Side-chain recognition between an antibody Fv and cobaltochelatase subunit CobS

CobS target sequence: MIKVAALTRKGFIAGDISSVMSPRTVIHWAENSQIFKDVGYSFRVTFLNKCDDVEKNTIAEYYQRCFGEDLPESLINIQI

Starting Fv: VH: QVKLVQSGAEVKKPGASVKVSCKASGYTFTSYYFAWVRQAPGQGLEWIGEIEPVSGNTNYAQKFQGRATMTADTSTSTVYMELSSLRSEDTAVYYCARESDYSAALGVWGQGTTVTVSS VL: DIQMTQSPSSLSASVGDRVTITCQASQDISNYLNWYQQKPGKAPKLLIYYASRLQSGVPSRFSGSGSGTDYTFTISSLQPEDIATYYCQQDYSIPVTFGGGTKVEIK

Modelled complex:
Amino acid sequence: MIKVAALTRKGFIAGDISSVMSPRTVIHWAENSQIFKDVGYSFRVTFLNKCDDVEKNTIAEYYQRCFGEDLPESLINIQI
Amino acid sequence: QVKLVQSGAEVKKPGASVKVSCKASGYTFTSYYFAWVRQAPGQGLEWIGEIEPVSGNTNYAQKFQGRATMTADTSTSTVYMELSSLRSEDTAVYYCARESDYSAALGVWGQGTTVTVSS
Amino acid sequence: DIQMTQSPSSLSASVGDRVTITCQASQDISNYLNWYQQKPGKAPKLLIYYASRLQSGVPSRFSGSGSGTDYTFTISSLQPEDIATYYCQQDYSIPVTFGGGTKVEIK
């Protein structure tokens, strides 16, 4: 989790992405991971889903680089 | 397009409880944390806590731990904050707010709900 | 808990003046610092996030700077519609905390 946050901060400072994970965001991700029992799904819920669509693949690559696996499909994009 | 509409003003006696609602409208494709922030007359902003409506995950400021309870109903796109054991010091405007699209900053705010606690 | 000390508590300035408000955190918050504007009887409005990033639709006369524990909010040329109270807020850690506010008036 901390490595992914560091990559988002580096990309954000460099202007590659418009979103950044704070230490508070990492805590949210950890808490949601305990509730959902799924680290990848919780990454989508906590951070990825509110990122710019154009940047989502770049941000997902940060996760894949650190965890060595693809993100699962998100089911949290429920329209109300 | 995203709009937060809160329930109406409340007048309560000390020792009672109040439950404020915050209905989100517009399209939300992602999960967002909602925060509750209050402001006593002539005073600054005070964070009460936050909720993630999909997971039900909550965090509270220590001052409100045990008195504040936040819940969400995803079927109605509504978040709630209940404050128990009310005191005169709890007289304030209560705001709900949602995170912005690209940051954790609070970019969308409800209109506020005035809660008055008096004998 | 991270305490946010904001100064001054109030100020009065003329239209066109440069206005500077400071915010000090009790520990390093690594630019996770936001600025809000609140007009009387209204909800707060986000102006600046991540210390220096301007929220969409916010006039360019508003800016933010700083790092570590010390942050500054600037209005380059004060306008009549900028009469408001301004708040800093850290979102680095839980709990989220606000500064005490700075009331800005036109003399």

The site was largely helical, running from Arg9, Phe12 and Ile13 through a loop at Ser18–Ser22 to Pro23–Phe36, with Val45, Asn49 and Lys50 completing it. Binder residues carry HC (heavy chain) or LC (light chain), and unlabelled residues belong to the target. Numbering is sequential along each chain.

Every structure and outcome here came from computation, and none was measured in an assay. Each variant was built on and compared with the best design so far, called the reference.

1. The first variant combined HC V54G, LC S93H and LC I94L. HC Val54 had rested on Phe36, LC Ser93 had grazed Arg24, and LC Ile94 had lain against Arg24 and Ile27. The variant behaved in the prediction as a severely compromised binder and was dropped. No reliable binding arrangement emerged, so contacts could not show which swap was responsible.

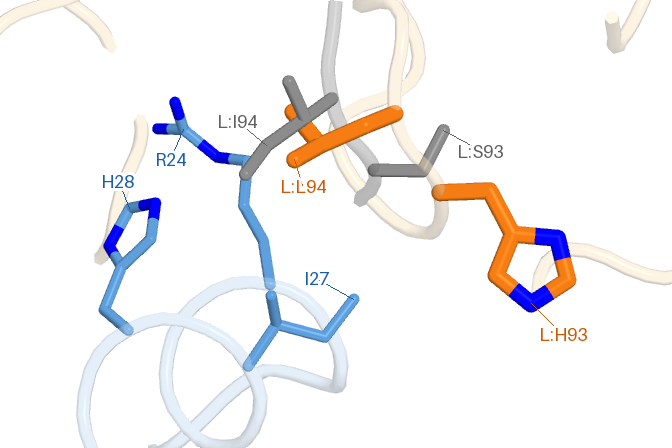
LC I94L and LC S93H are shown near Arg24, Ile27 and His28, with old side chains gray, new ones orange and target residues blue. In every panel, a dashed line is a polar contact in that particular model; the discussion ignores those that don't recur across predictions.

2. HC T28R and HC T30A replaced threonines that had brushed Gln79 and Asn77, while LC I94P altered the contact with Arg24 and Ile27. Relative to the reference, the swaps seemed to leave predicted complex formation about the same, and they were not kept. LC Pro94 retained both partners, suggesting that another nonpolar residue could serve there. HC Arg28 lay near the like-charged Lys56, and HC Ala30 made no lasting contact.

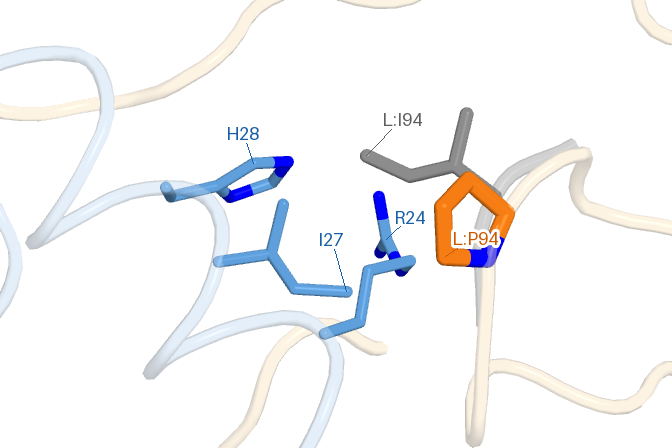
LC I94P is shown with Arg24, Ile27 and His28.

3. HC E50S, HC E52T and LC I94N came together. HC Glu50 had formed a salt bridge with Arg24 and a hydrogen bond to His28, HC Glu52 had skimmed Asn32, Phe36 and Val45, and LC Ile94 had met Arg24 and Ile27. With these swaps, the Fv was predicted to bind far more loosely, and the reference stood. The complex could not be modelled with confidence. Losing the charge partner of Arg24 was a plausible cause, though not an isolated one.

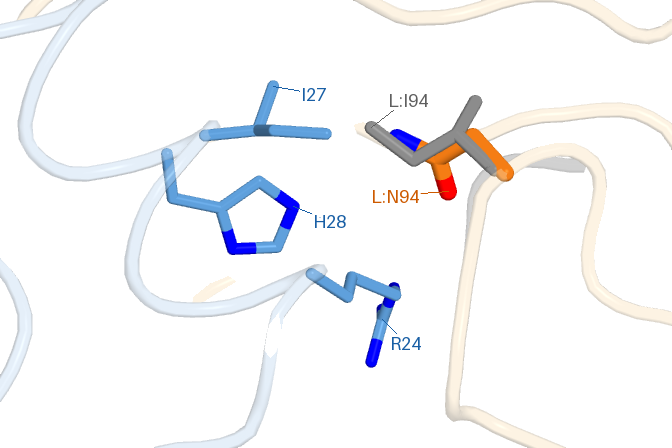
LC I94N is laid onto the earlier design's pose beside Arg24, Ile27 and His28.

4. The next variant carried HC S31N, HC Y102E and LC Y50F. HC Ser31 had touched Val45, HC Tyr102 had contacted Cys51 and Asp52 with a backbone hydrogen bond to Ser19, and LC Tyr50 had leaned on Phe12 and Val20. The Fv ended up with better predicted binding and became the reference. HC Asn31 hydrogen-bonded to the Asn49 backbone, and HC Glu102 paired backbone to backbone with Val20. LC Phe50 added Arg9 and Ile13 to its neighbors, perhaps because a ring without a hydroxyl suited this largely nonpolar patch. No swap could be credited alone.

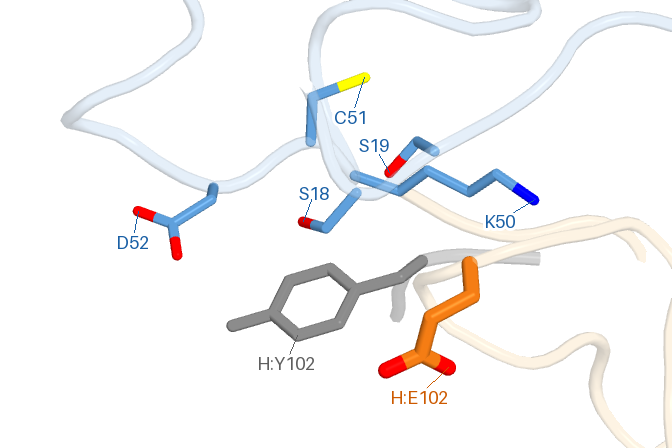
HC Y102E is shown with Ser18, Ser19, Lys50, Cys51 and Asp52.

5. HC N31D and HC Y32F changed two neighbors of Lys50, the first also bonded to Asn49, while LC F50D replaced the ring against Arg9, Phe12, Ile13 and Val20. Once they were introduced, the Fv became a far weaker binder in the prediction and was set aside. No dependable pose was found. Placing a carboxylate against nonpolar side chains, where it would have to shed water, may have contributed.

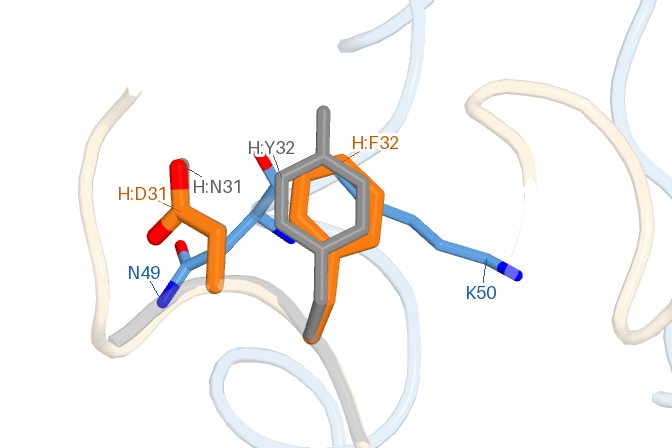
HC N31D and HC Y32F are laid onto the earlier design's pose beside Asn49 and Lys50.

6. HC Y32E, HC E52L and HC S103W followed. HC Tyr32 had rested on Lys50, HC Glu52 on Val45, and HC Ser103 had made a backbone hydrogen bond to Lys50. This variant behaved as a much poorer binder in the model, leaving the reference unchanged. The pose shifted: HC Glu32 had no stable partner, HC Leu52 met Ile35, and HC Trp103 lay against Ser19 and Lys50. Removing one ring near Lys50 and adding a larger one may have displaced the Fv.

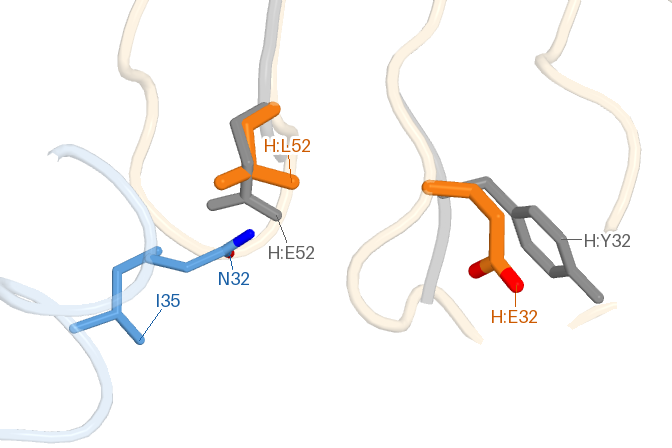
HC E52L and HC Y32E are shown with target Asn32 and Ile35, the old binder laid onto the new pose.

7. HC E52L was then tested alone, replacing the glutamate against Val45. Relative to the reference, it seemed to favor complex formation in the prediction, and it was carried forward. The leucine only grazed Asn32 and Val45, while HC Asn31 gained Val45 and rearranged its bond to Asn49. Direct packing did not explain the gain, which may have come from removing a charge beside a nonpolar surface. The previous loss therefore pointed to the other swaps or to the combination.

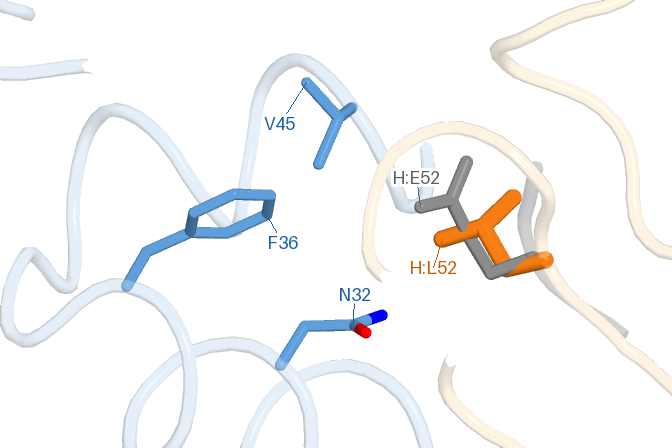
HC E52L is shown with Asn32, Phe36 and Val45.

8. HC V54G, HC S100Q and LC S93H replaced a valine against Phe36 and Val45 and serines that had lightly touched Lys50 and Arg24, respectively. With them in place, the Fv was expected to bind much more loosely, and none was kept. HC Gly54 scarcely reached Phe36, HC Gln100 made a backbone hydrogen bond to Lys50, and LC His93 skimmed Pro23 and Arg24. HC Asn31 lost its Asn49 bond. These modest changes did not readily explain so large a loss.

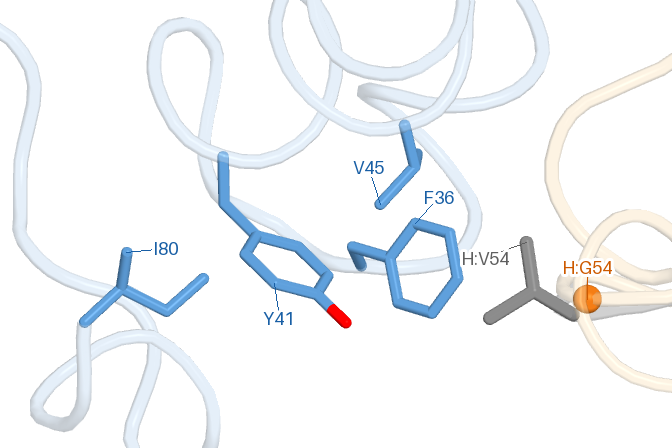
HC V54G is shown with Phe36, Tyr41, Val45 and Ile80.

9. HC L52W, HC N59S and LC V96Q were combined. HC Leu52 had brushed Asn32 and Val45, HC Asn59 had hydrogen-bonded to Glu31, and LC Val96 had abutted Arg24. The Fv ended up with far worse computed binding, so the reference remained. HC Trp52 bonded to His28 and pressed against it and Thr46, while HC Tyr33 lost its packing there. HC Ser59 lost the Glu31 bond, and LC Gln96 kept Arg24. Crowding at His28 and the shorter reach of serine were both possible causes.

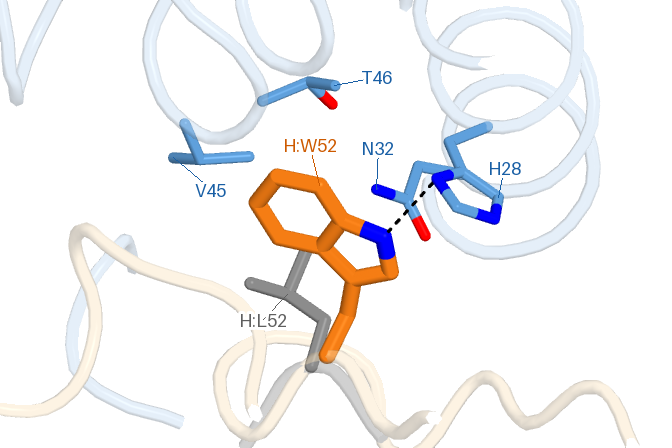
HC L52W is shown with His28, Asn32, Val45 and Thr46.

10. The next swaps were HC E99D, LC Y92E and LC V96W. HC Glu99 had formed a salt bridge with Lys50, LC Tyr92 had covered Pro23 and bonded to the Arg24 backbone, and LC Val96 had touched Arg24. Once these were introduced, the Fv became a much weaker predicted binder and was discarded. Its placement was uncertain. A shortened acid, a lost ring or added bulk beside Arg24 could each have disturbed the fit.

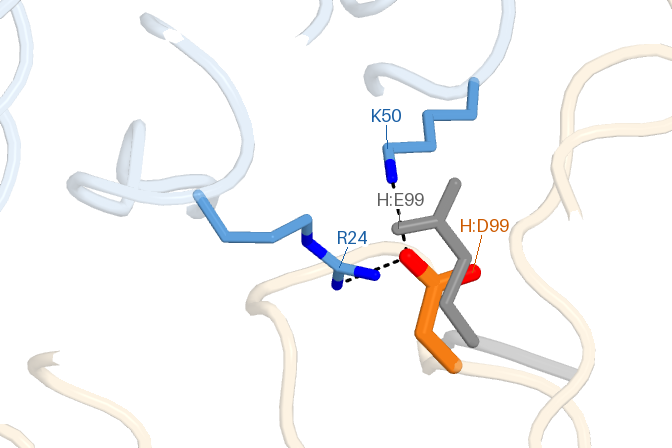
HC E99D is shown with Arg24 and Lys50.

11. HC E102D accompanied LC Y32W and LC S93A. HC Glu102 had paired with the Val20 backbone, LC Tyr32 had spanned Val20 to Pro23 and bonded to the Met21 backbone, and LC Ser93 had grazed Arg24. The variant behaved as a compromised binder in the calculation and was not retained. LC Trp32 kept only Val20 and Ser22, HC Asp102 lost the Val20 bond, and LC Ala93 still brushed Arg24. A poorer match to the target loop was the likely cost.

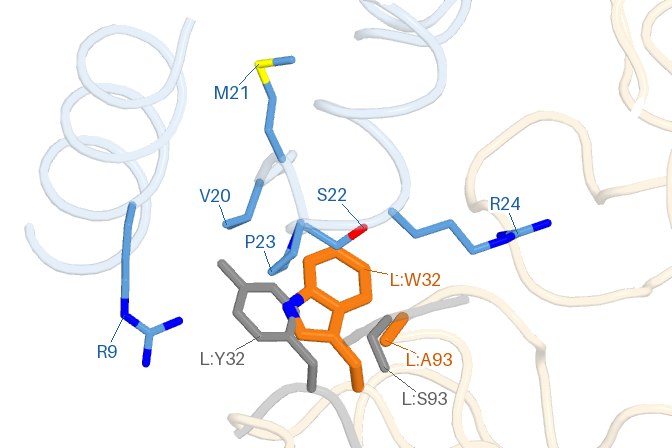
LC Y32W and LC S93A are shown with Arg9 and Val20 through Arg24.

12. HC L52F, HC V54G and HC E102R altered, respectively, light contacts with Asn32 and Val45, packing against Phe36 and Val45, and the backbone partner of Val20. Relative to the reference, they seemed to disfavor modelled complex formation and were dropped. Yet HC Phe52 settled against Asn32 and Val45, and HC Arg102 kept the Val20 bond while adding a Ser18 hydrogen bond and an Asp52 salt bridge. HC Gly54 hardly met Phe36, and HC Asn31 lost Val45 and Asn49, losses that may have outweighed the additions.

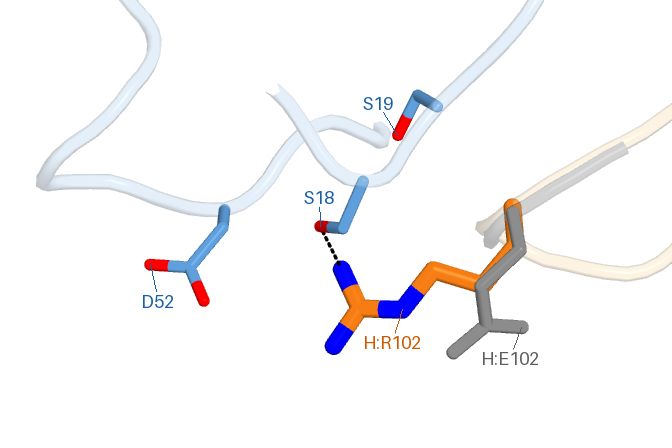
HC E102R is shown with Ser18, Ser19 and Asp52.

13. HC D101E, LC Y32N and LC F50Y were applied together. HC Asp101 had made a backbone hydrogen bond to Ser19, LC Tyr32 had lined Val20 to Pro23, and LC Phe50 had covered the Phe12 patch. So altered, the Fv was predicted to bind far more loosely, and the reference held. HC Glu101 merely skimmed Lys50, LC Asn32 just reached Ser22, and LC Tyr50 kept only Phe12. The Fv had probably lost much of its hold on the loop.

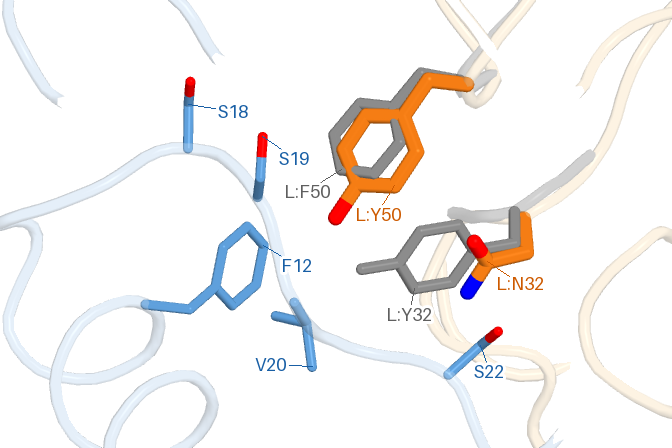
LC F50Y and LC Y32N are shown with Phe12, Ser18, Ser19, Val20 and Ser22, the old binder laid onto the new pose.

14. HC V54G was joined by LC I94L and LC P95T. HC Val54 had contacted Phe36 and Val45, LC Ile94 had met Arg24 and Ile27, and LC Pro95 had no regular partner. The Fv ended up binding better in the prediction and became the reference. LC Leu94 kept Ile27 and, like LC Ser93, gained a backbone hydrogen bond to Arg24, while HC Ser100 and HC Ser103 gained such bonds to Lys50. HC Gly54 only brushed Phe36, and LC Thr95 stayed clear of the target. Removing proline may have let the LC loop adjust, although no swap was isolated.

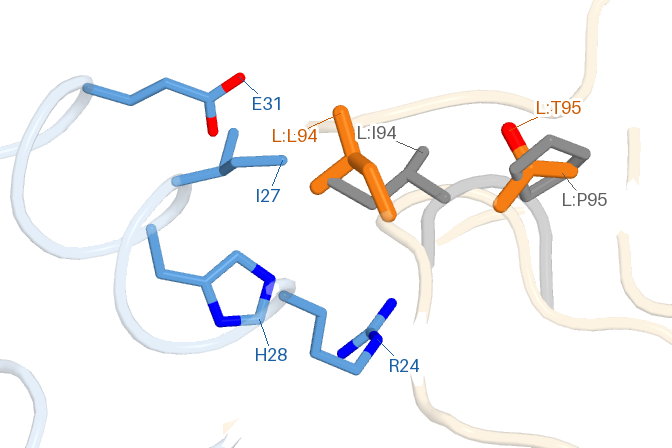
LC I94L and LC P95T are shown with Arg24, Ile27, His28 and Glu31.

15. LC R53T alone replaced an arginine that had lain against Phe12 and hydrogen-bonded to its backbone. Once it was introduced, the Fv became a far weaker binder by computation, and the arginine was retained. LC Thr53 still touched Phe12 but lacked the bond, and the bonds from HC Ser100 and HC Ser103 to Lys50 also disappeared. Threonine was probably too short to replace arginine as a donor.

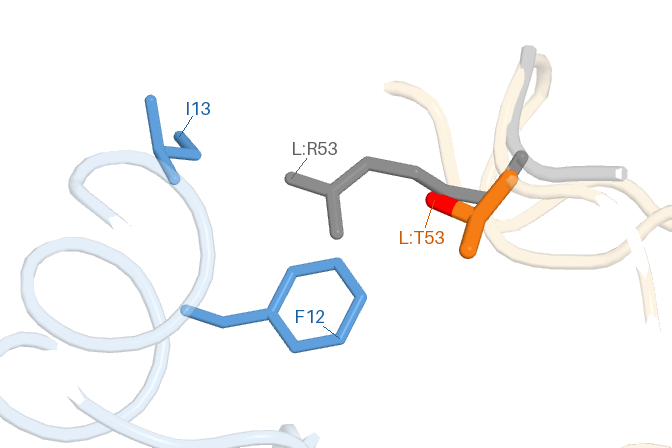
LC R53T is shown with Phe12 and Ile13.

16. HC S55K, LC R53N and LC Y92G were combined. HC Ser55 had bonded to Asn32 and touched Phe36, LC Arg53 had held Phe12, and LC Tyr92 had engaged Pro23 and Arg24. The variant behaved as a badly compromised binder in the prediction and was rejected. No trustworthy pose resulted. Losing LC Arg53 might have sufficed, given the preceding variant, so the other swaps could not be judged.

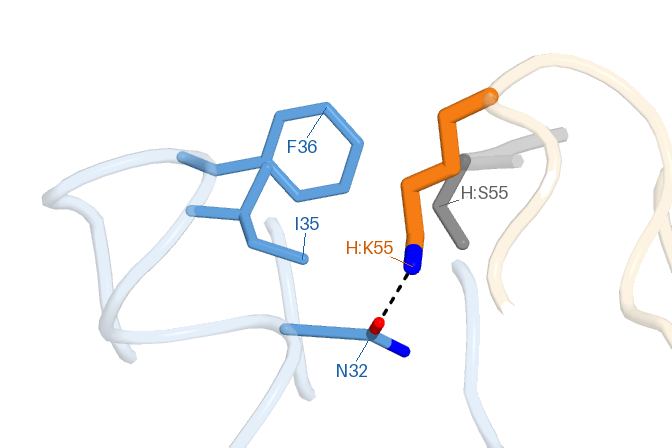
HC S55K is shown with Asn32, Ile35 and Phe36.

The best design was variant 14, predicted to bind far better than the starting Fv, with a confidently modelled interface. It carried HC S31N, E52L, V54G and Y102E, and LC Y50F, I94L and P95T.

Final Fv: VH: QVKLVQSGAEVKKPGASVKVSCKASGYTFTNYYFAWVRQAPGQGLEWIGEILPGSGNTNYAQKFQGRATMTADTSTSTVYMELSSLRSEDTAVYYCARESDESAALGVWGQGTTVTVSS VL: DIQMTQSPSSLSASVGDRVTITCQASQDISNYLNWYQQKPGKAPKLLIYFASRLQSGVPSRFSGSGSGTDYTFTISSLQPEDIATYYCQQDYSLTVTFGGGTKVEIK

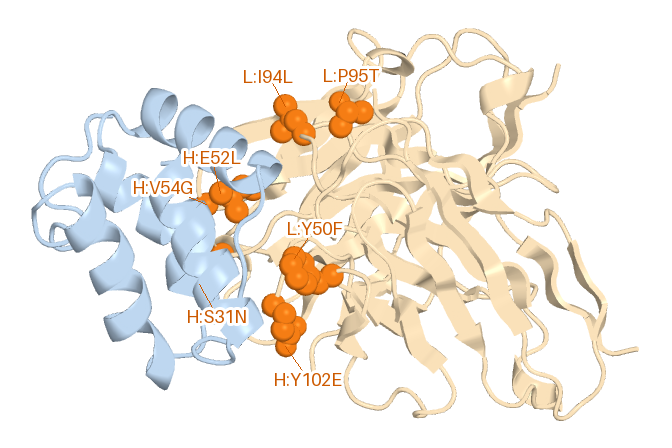
The final complex is shown with the target pale blue, the binder pale orange and side chains that differ from the start as orange spheres.

The predictions favored a binder that met Arg24 and Lys50 with the acids HC Glu50 and HC Glu99, backed by backbone hydrogen bonds from nearby loops. They favored aromatic rings at LC Tyr32 along Val20–Pro23, LC Phe50 on the Phe12 patch, LC Tyr92 on Pro23 and HC Tyr32 on Lys50. HC Tyr33, HC Ser55, HC Asn57 and HC Asn59 supplied polar partners for Glu31 and Asn32. The clearest preferences, each from a single swap, were the long donor arginine at LC 53 and leucine over glutamate at HC 52. LC 94 accepted several nonpolar residues, while glycine at HC 54 appeared in one improved variant and several poorer ones.

The predictions argued against shortening LC Arg53. Less certainly, because the swaps came in groups, they also argued against trimming the salt-bridging acids, exchanging interface rings for small or charged residues at LC 32, LC 50, LC 92 or HC 32, and adding bulky rings at HC 52, HC 103, LC 93 or LC 96.